# Substitutions in a minibinder against Death on curing protein

The target is Death on curing protein from Eubacteriales, or possibly one domain of it: MIILTVDEVIKIHGRLIEKTGGLDGLRDRGLLESAIFSISSGFGEIEVYPTVEEKAARIAFGIVNNHAFLDGNKRIGMLSMLMILRLNQVNIKYTQRELIALGLGVADGSIGYDEILDWIISHKIME

The starting design is an 87-residue helical minibinder: MEERLKKYKDEFVKAAKEGDEEKAGELLEEVTENLSAEELSQFLDILKELELSEEEKKYGNMFLENGSMMVVLNSPEFKERVKRERQ

In silico complex, binder last:
Amino acid sequence: MIILTVDEVIKIHGRLIEKTGGLDGLRDRGLLESAIFSISSGFGEIEVYPTVEEKAARIAFGIVNNHAFLDGNKRIGMLSMLMILRLNQVNIKYTQRELIALGLGVADGSIGYDEILDWIISHKIME
Amino acid sequence: MEERLKKYKDEFVKAAKEGDEEKAGELLEEVTENLSAEELSQFLDILKELELSEEEKKYGNMFLENGSMMVVLNSPEFKERVKRERQ
């Protein structure tokens, strides 16, 4: 299973701000590390988030809510979710309207981890 | 290369003006598959300079966000890390 490193997420965020606007910068590296490392949480041999879908949902939730960057936390959280899915051959189909709504709900607290996971599963396609 | 990027830009403008999200999505897949990381970054800079209406900005943001991700995923260093980890 391929996951994103902290430095990779920082690089993607920098590119995202460069292309889409906003304030570039990492406010708290420890908060970003916490969000990323949480996807590998476990008890001995047991992972809390064992599947690709669960890890993608967890990273979206953690990045958006930990607010490690000065700007673009919602955007980088949603992109990090999509990257993990793509890198591990989980194919989803969705409209931009659906993705925007998901991101807004995660950012305003109306959508939590379980709802993100359900959203991913319901948008999966077989390939 | 410059002619290929201009063609993609013209296709983007057409899809955005028509509000054709399906066509825009197909174009995004084609661009991210066929352009190198450097070429994709150049294409995104071209799109960033376009004067888009508020309605068209939705498609611009779609490309800029997804393209920024793909610039990193298509980079040689990222591909080498993924190749090493899959061994």

The site is a largely helical surface where the target's nonpolar Ile12, Leu79, Met83 and Leu87 lie among polar residues such as Glu8, Lys19, Arg75, Arg86 and Gln96. Initially, binder helix 3 gathers around target Lys19, helix 4 crosses the nonpolar patch, helix 5 reaches the target's N-terminal residues, and helix 2 touches target Gln96.

All structures and outcomes here come from computer prediction, and none is a laboratory measurement. Each variant is built on the current lead, the best design so far, and compared with it.

## V82A

This variant is predicted to bind much more tightly than the starting design and becomes the current lead. Val82, in binder helix 5, lay against target Ile2, whereas the smaller Ala82 only grazes target Leu87. The binder also shifts: in helix 2, Leu28 meets target Gln96, while Glu29 rests on target Thr95 and hydrogen-bonds to the Gln96 backbone. Some helix 4 contacts disappear. The gain probably reflects this repositioning more than any contact of the alanine.

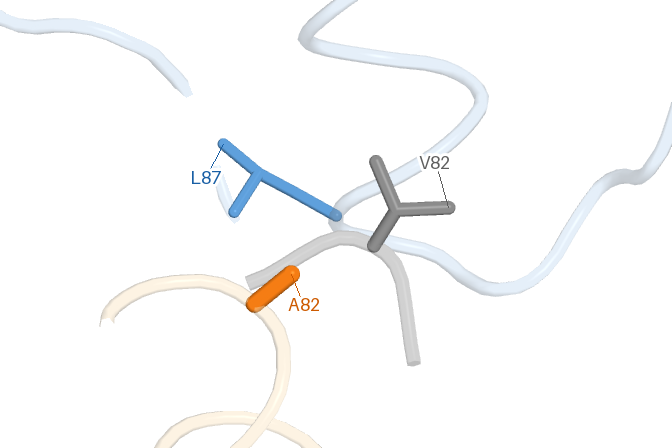
V82A near target Leu87, with the old binder laid onto the new pose, the old side chain gray, the new one orange and target residues blue. Dashes in these pictures mark polar contacts in a single prediction; the text follows the consensus of the predictions, so the two can differ.

## E26Q

The predicted binding is essentially unchanged, and the current lead stays. Glu26 in binder helix 2 only brushed target Arg97, and the neutral Gln26 has no lasting contact. A charge this peripheral appears to contribute little.

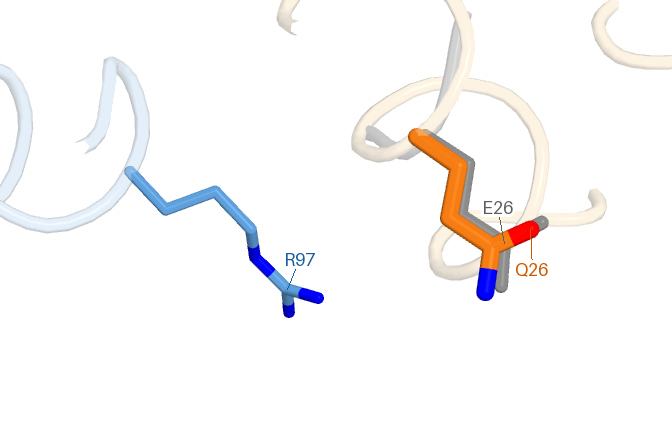
E26Q near target Arg97.

## E22D/E29D/A82V

The result is a predicted gain, and all three substitutions pass into the current lead. In binder helix 2, Glu22 scarcely reached target Arg97, but the shorter Asp22 forms a salt bridge with it. Asp29 keeps the glutamate's packing on target Thr95 and Gln96 and its hydrogen bond to the Gln96 backbone, though not the one to the Arg97 backbone. The restored Val82 now lies against target Arg86. The salt bridge is a plausible contributor, but the three effects cannot be separated.

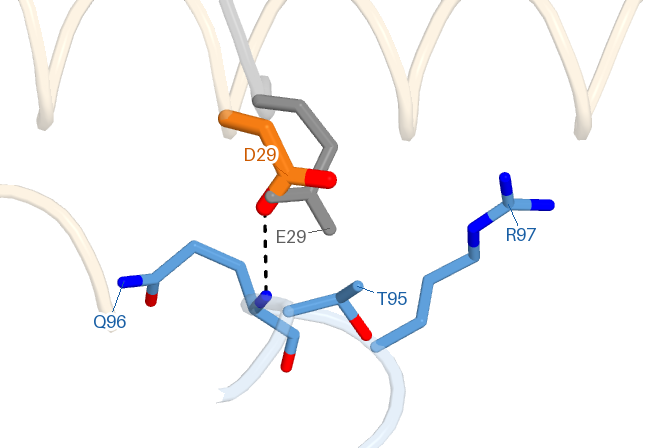
E29D with target Thr95, Gln96 and Arg97.

## D29A/K48F/M69A

This combination is about level with the current lead by the score and is not kept. The binder adopts a different pose. Ala29 gives up target Thr95 and Gln96 and just skims target Arg86. In helix 3, Phe48 leans on target Lys19, where lysine had hydrogen-bonded to the backbone. In helix 4, Ala69 meets target Ile12, Leu79 and Met83, whereas methionine met Arg75 and Leu79. The new nonpolar contacts may offset the lost polar ones.

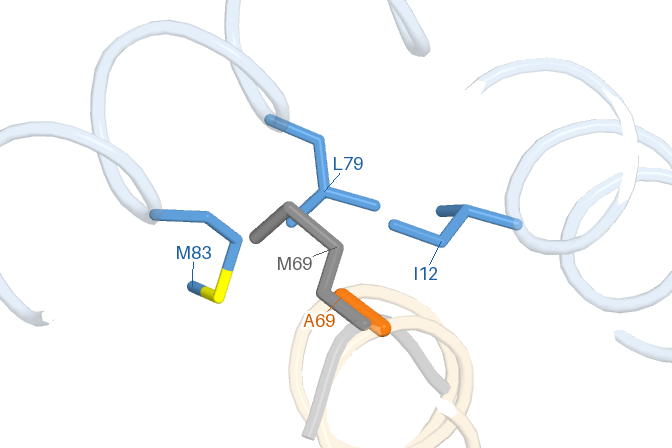
M69A with target Ile12, Leu79 and Met83, the old binder laid onto the new pose.

## M69R/E85M/R86N

A large predicted loss leaves the current lead in place. Binder Arg69 lies among target Met78, Leu79 and Leu99, nonpolar surroundings that probably suit a charge poorly, and nearby binder Asn66 loses its hydrogen bond to target Gln96. In helix 5, Met85 retains the contact with target Ile2, and Asn86 adds a hydrogen bond to target Gln89. Arg69 is the likeliest cause, though it is not tested alone.

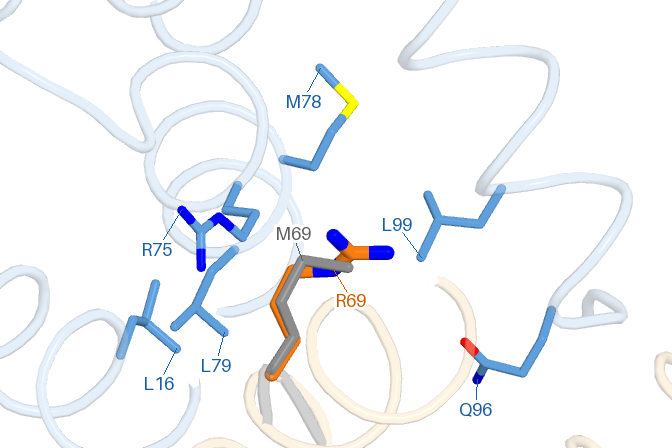
M69R among target Arg75, Met78, Leu79 and Leu99.

## L28Q

The variant is expected to be a far weaker binder and is discarded. Binder Leu28 rested against target Gln96, but Gln28 finds no stable partner. The pose shifts, breaking the Asp22 salt bridge and the Asp29 backbone hydrogen bond to the target. The nonpolar leucine seems to help seat this whole stretch of helix 2.

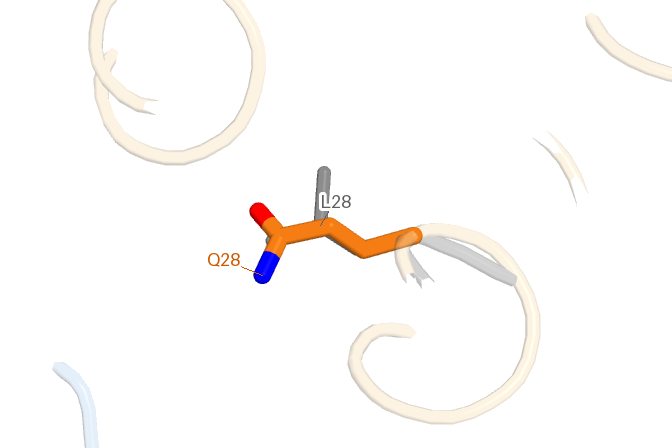
L28Q with the old binder laid onto the new pose and no target residue close enough to draw.

## D29T

This substitution underperforms badly in silico, so Asp29 stays. Binder Thr29 keeps neither the packing on target Thr95 and Gln96 nor the hydrogen bond to the Gln96 backbone. A short, branched side chain may be unable to accept that bond as aspartate or glutamate can. Alanine was tolerated here, but only with other substitutions and in another pose.

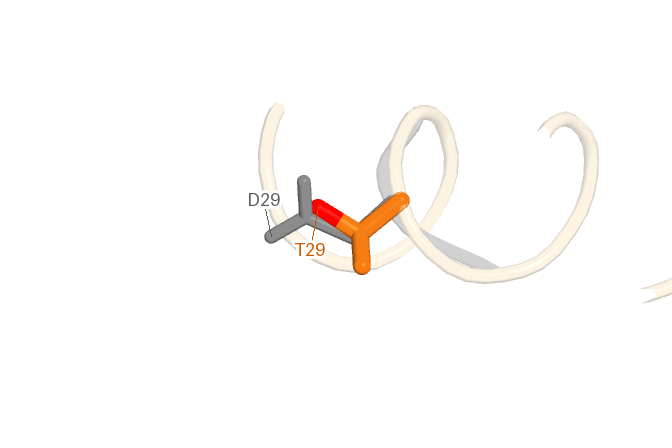
D29T with the old binder laid onto the new pose and no target residue within drawing distance.

## D22E/E65Q/N66H

Predicted binding is much weaker, and the variant is dropped. Binder Glu22 loses the salt bridge to target Arg97. In helix 4, Gln65 adds target Leu16 and Leu79 to its Arg75 contact, while His66 exchanges target Gln96 and Ile100 for packing on Leu82 and a hydrogen bond to Tyr94. The pose shifts, and binder Leu28 and Asp29 lose contacts too. The gains around helix 4 apparently cannot make up for displacing helix 2.

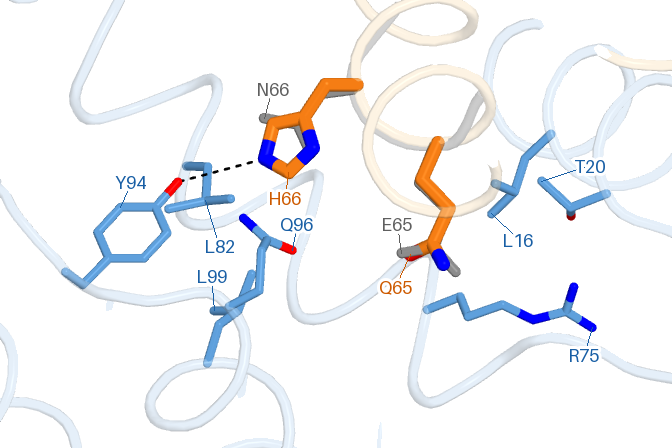
E65Q/N66H near target Leu16, Arg75, Leu82, Tyr94 and Gln96, the old binder laid onto the new pose.

## L73S

By the score, this variant is far inferior and is not retained. Leu73 in binder helix 4 nestled among target Leu79, Leu82, Met83 and Arg86, with its backbone hydrogen-bonded to Arg86. Small, polar Ser73 reaches only Met83. The binder shifts and loses helix 2 contacts as well, suggesting that filling this nonpolar patch steadies the entire pose.

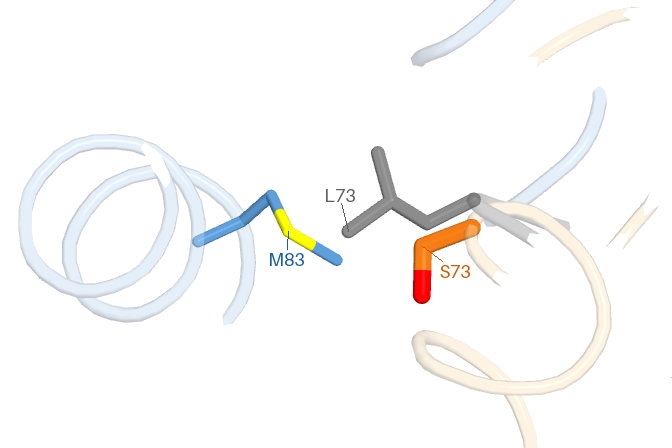
L73S beside target Met83, the old binder laid onto the new pose.

## R86W

There is no appreciable predicted change, so the current lead stands. Binder Trp86 lies against target Gln89 as the arginine did and adds hydrogen bonds to the backbone of target Arg86 and Leu87. The contacts do not explain why these bring no benefit.

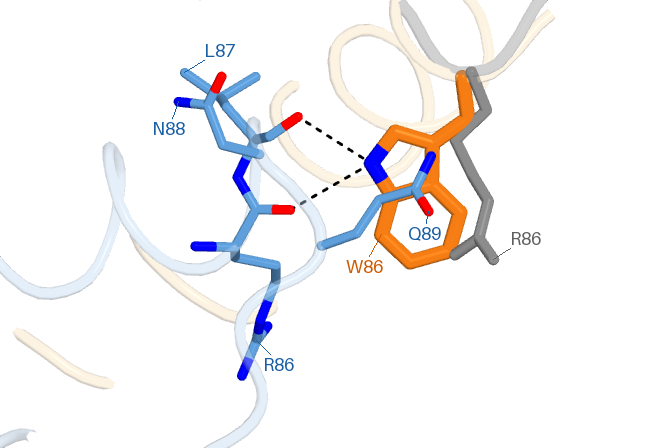
Binder R86W with target Arg86, Leu87 and Gln89.

## L73F

Phenylalanine performs about as well as leucine in silico and is not adopted. Binder Phe73 covers the same target Leu79, Leu82, Met83 and Arg86. Hydrogen bonds from the position 73 backbone and binder Asn74 to target Arg86 disappear, while binder Ser68 gains one to target Arg75. Set beside serine, this suggests that nonpolar bulk matters more here than exact shape.

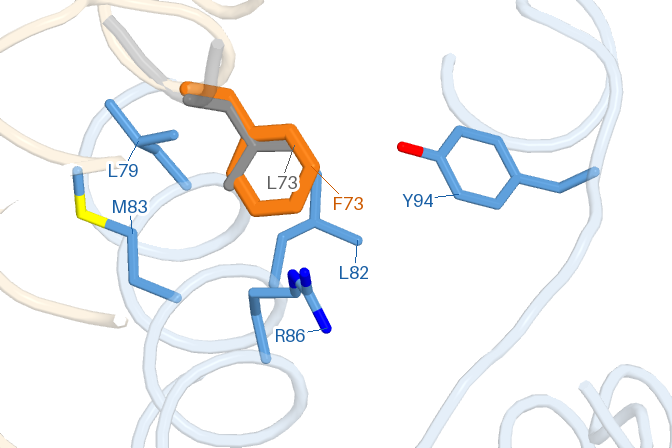
L73F among target Leu79, Leu82, Met83 and Arg86.

## D22E/G25F/D29E

These helix 2 substitutions bring a large predicted loss and are rejected. Binder Glu22 leaves target Arg97 and hardly touches Lys93. Phe25 places a ring on target Tyr94, where glycine had only approached Arg97. Glu29 trades target Thr95 and Gln96 for a salt bridge with Arg86. As the pose shifts, binder Leu28 and Thr32 come off target Gln96. The bulky ring may displace the helix, but the longer acids could contribute too.

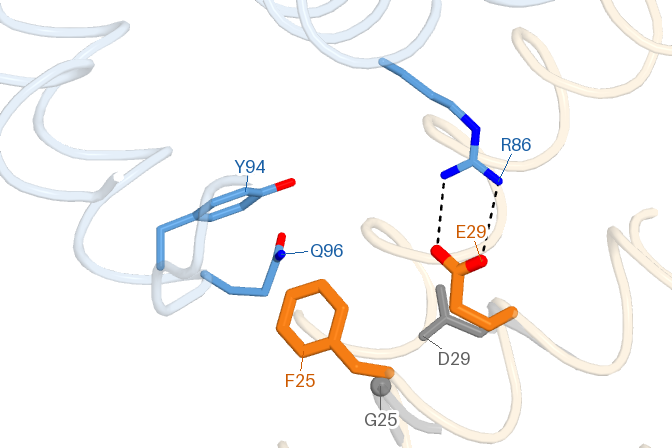
G25F/D29E near target Arg86, Tyr94 and Gln96, the old binder laid onto the new pose.

## K48A/E65L/L73N

The variant is predicted to bind far more weakly and is set aside. It has no reliable modelled pose, so only the old contacts offer clues. Binder Lys48 hydrogen-bonded to the backbone of target Lys19, Glu65 lay against target Arg75, and Leu73 filled the nonpolar patch. Polar Asn73 could repeat the problem seen with serine, although the other substitutions may share responsibility.

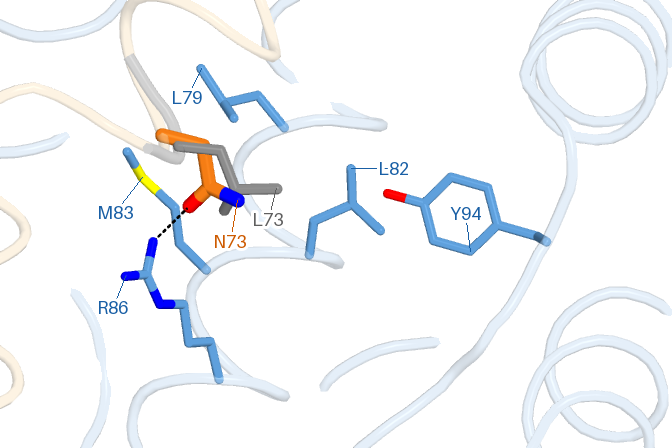
L73N with target Leu79, Leu82, Met83 and Arg86.

## S53T/E65L/N66T

Again the outcome is a large predicted loss, and the current lead is retained. The variant cannot be placed on the target with confidence. Binder Ser53 sits in a loop with no regular target contact, so helix 4 is the likelier source. Leu65 removes an acid beside target Arg75, and Thr66 replaces an asparagine that hydrogen-bonded to target Gln96 and touched Ile100.

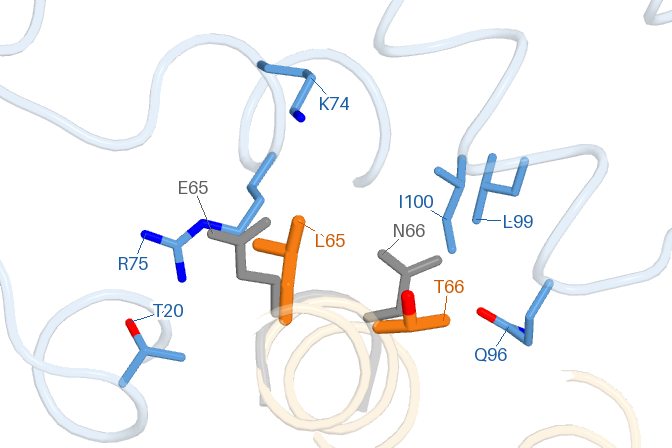
E65L/N66T near target Arg75, Gln96 and Ile100, the variant laid onto the earlier design's pose.

## D22N/M69L/E85Y

This variant is inferior by the score and is not carried forward. Binder Asn22 holds target Arg97 with a neutral hydrogen bond in place of the salt bridge. Leu69 adds target Leu16 to its contacts, and Tyr85 adds target Leu87, but binder Met70 and Arg86 lose their partners, target Gln96 and Gln89. The missing charge pair may outweigh the extra packing, though no substitution is isolated.

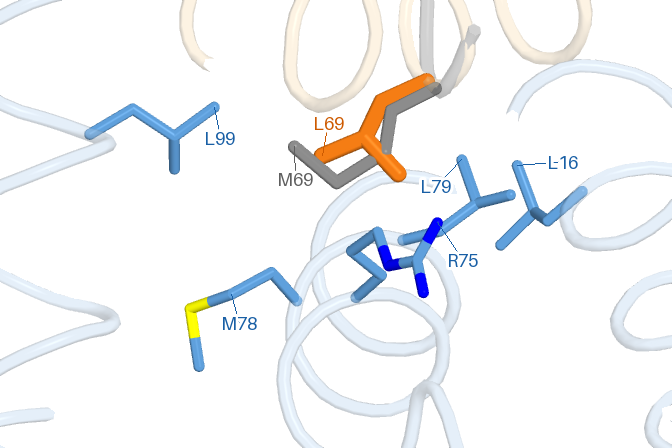
M69L with target Leu16, Arg75 and Leu79.

## S41Q

The expected binding strength stays about the same, and Ser41 remains. In binder helix 3, serine hydrogen-bonded to target Lys19, whereas the longer Gln41 simply rests against it. Binder Leu44, Asp45 and Ser68 lose their contacts with that lysine, including the Asp45 salt bridge, and Val71 gains one. This flexible target side chain seems to accept more than one arrangement.

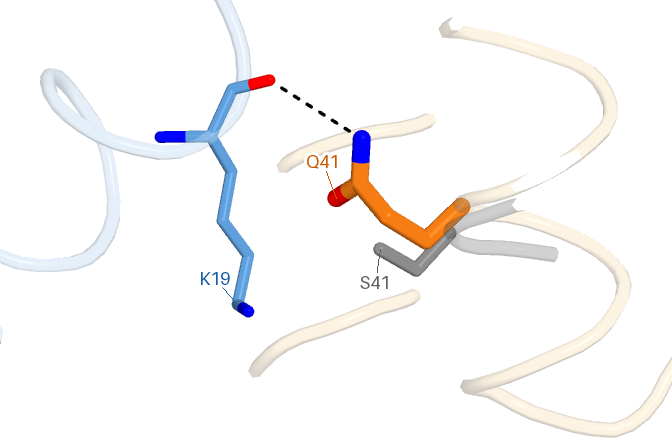
S41Q beside target Lys19.

## L73I/F78K/R81I

The combination falls far short of the current lead in silico and is discarded. Binder Ile73 preserves the leucine's contacts. In helix 5, Phe78 covered target Met83, Arg86 and Leu87, but Lys78 packs only against Met83 and brings a positive charge near target Arg86. Ile81 gives up the salt bridge to target Glu8 for packing on Glu8, Lys11 and Ile12. The helix 5 changes are the more probable cause.

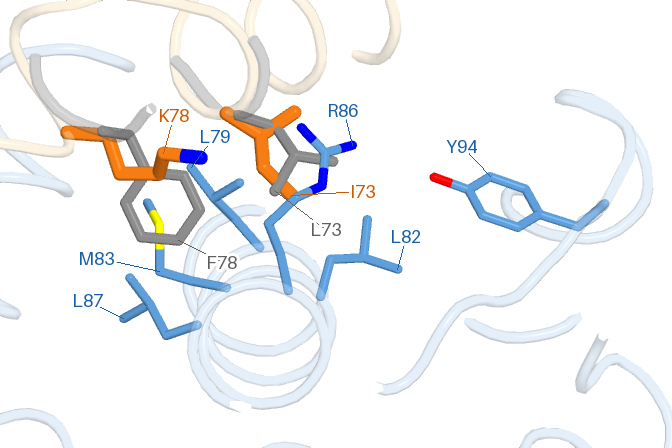
L73I/F78K with target Leu79, Leu82, Met83, Arg86 and Leu87.

## L64M

This substitution is neutral by the score and is not kept. Leu64 in binder helix 4 only just reached target Thr20. The longer Met64 settles against it, and binder Ser68 gains a hydrogen bond to target Arg75. These additions at the interface's edge appear to count for little.

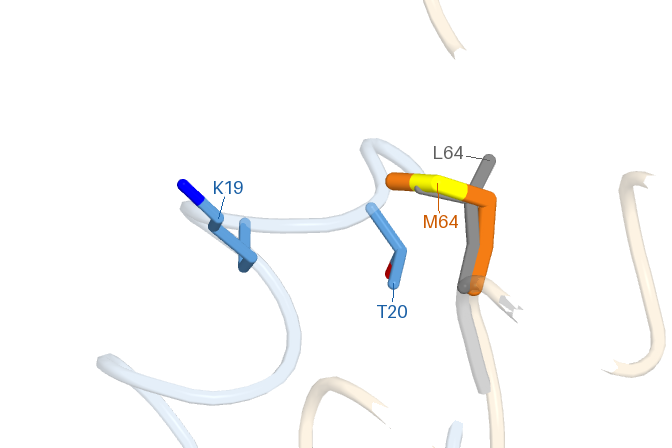
L64M near target Lys19 and Thr20.

## F78R

Arginine here is expected to give a much weaker binder, so Phe78 stays. Binder Arg78 still touches target Met83 but loses the ring's packing on target Arg86 and Leu87, and its charge lies close to target Arg15. As with lysine, lost nonpolar coverage and charge repulsion are both plausible reasons.

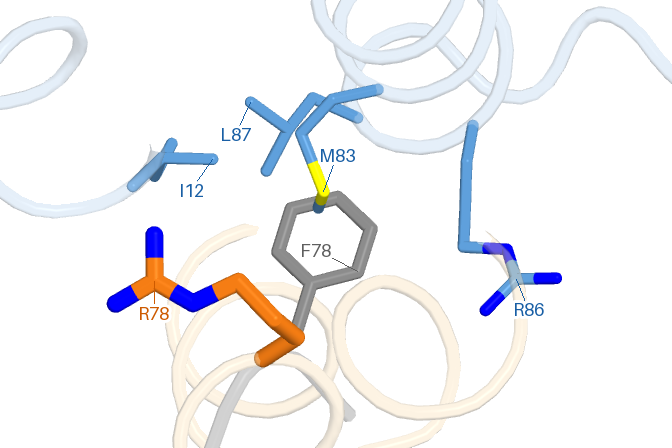
F78R with target Ile12, Met83, Arg86 and Leu87.

## The resulting design

The best design overall is the E22D/E29D/A82V variant, which differs from the start only by E22D/E29D because position 82 has returned to valine. Its modelled interface is confident, and it is predicted to bind much more tightly than the starting design.

Its sequence is: MEERLKKYKDEFVKAAKEGDEDKAGELLDEVTENLSAEELSQFLDILKELELSEEEKKYGNMFLENGSMMVVLNSPEFKERVKRERQ

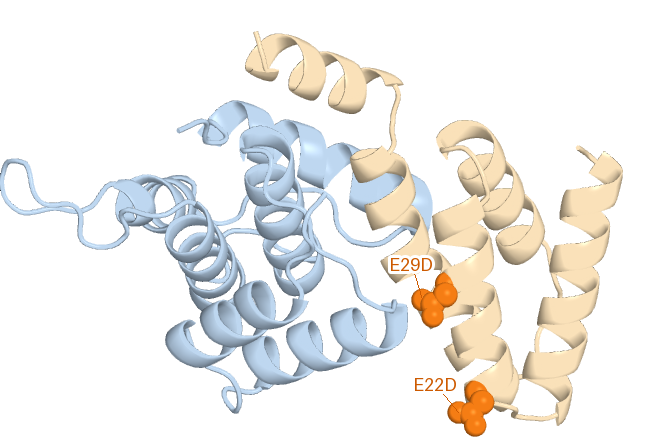
The whole final complex, with the target pale blue, the binder pale orange and the side chains that differ from the start as orange spheres.

## What the predictions favor against this target

The predictions favor large nonpolar side chains over target Leu79, Leu82, Met83 and Leu87. Binder position 73 takes leucine or phenylalanine, and position 78 does well with phenylalanine. Avoid small polar residues at 73 and positive charges at 78, where target arginines lie close by.

They also favor helix 2 seated against target Thr95, Gln96 and Arg97, with a nonpolar Leu28, Asp29 accepting a backbone hydrogen bond, and Asp22 pairing with Arg97. Glutamine at 28 and threonine at 29 each cause a large predicted loss. Evidence from combined substitutions is less certain, but supports keeping binder Gly25, Glu65, Asn66 and Arg81 and avoiding arginine at 69.

Binder positions 26, 41, 64 and 86 each tolerate the substitution tried alone there, but extra contacts at these edges bring no predicted gain. The computed preference is for a filled nonpolar patch with helix 2 held in place beside it.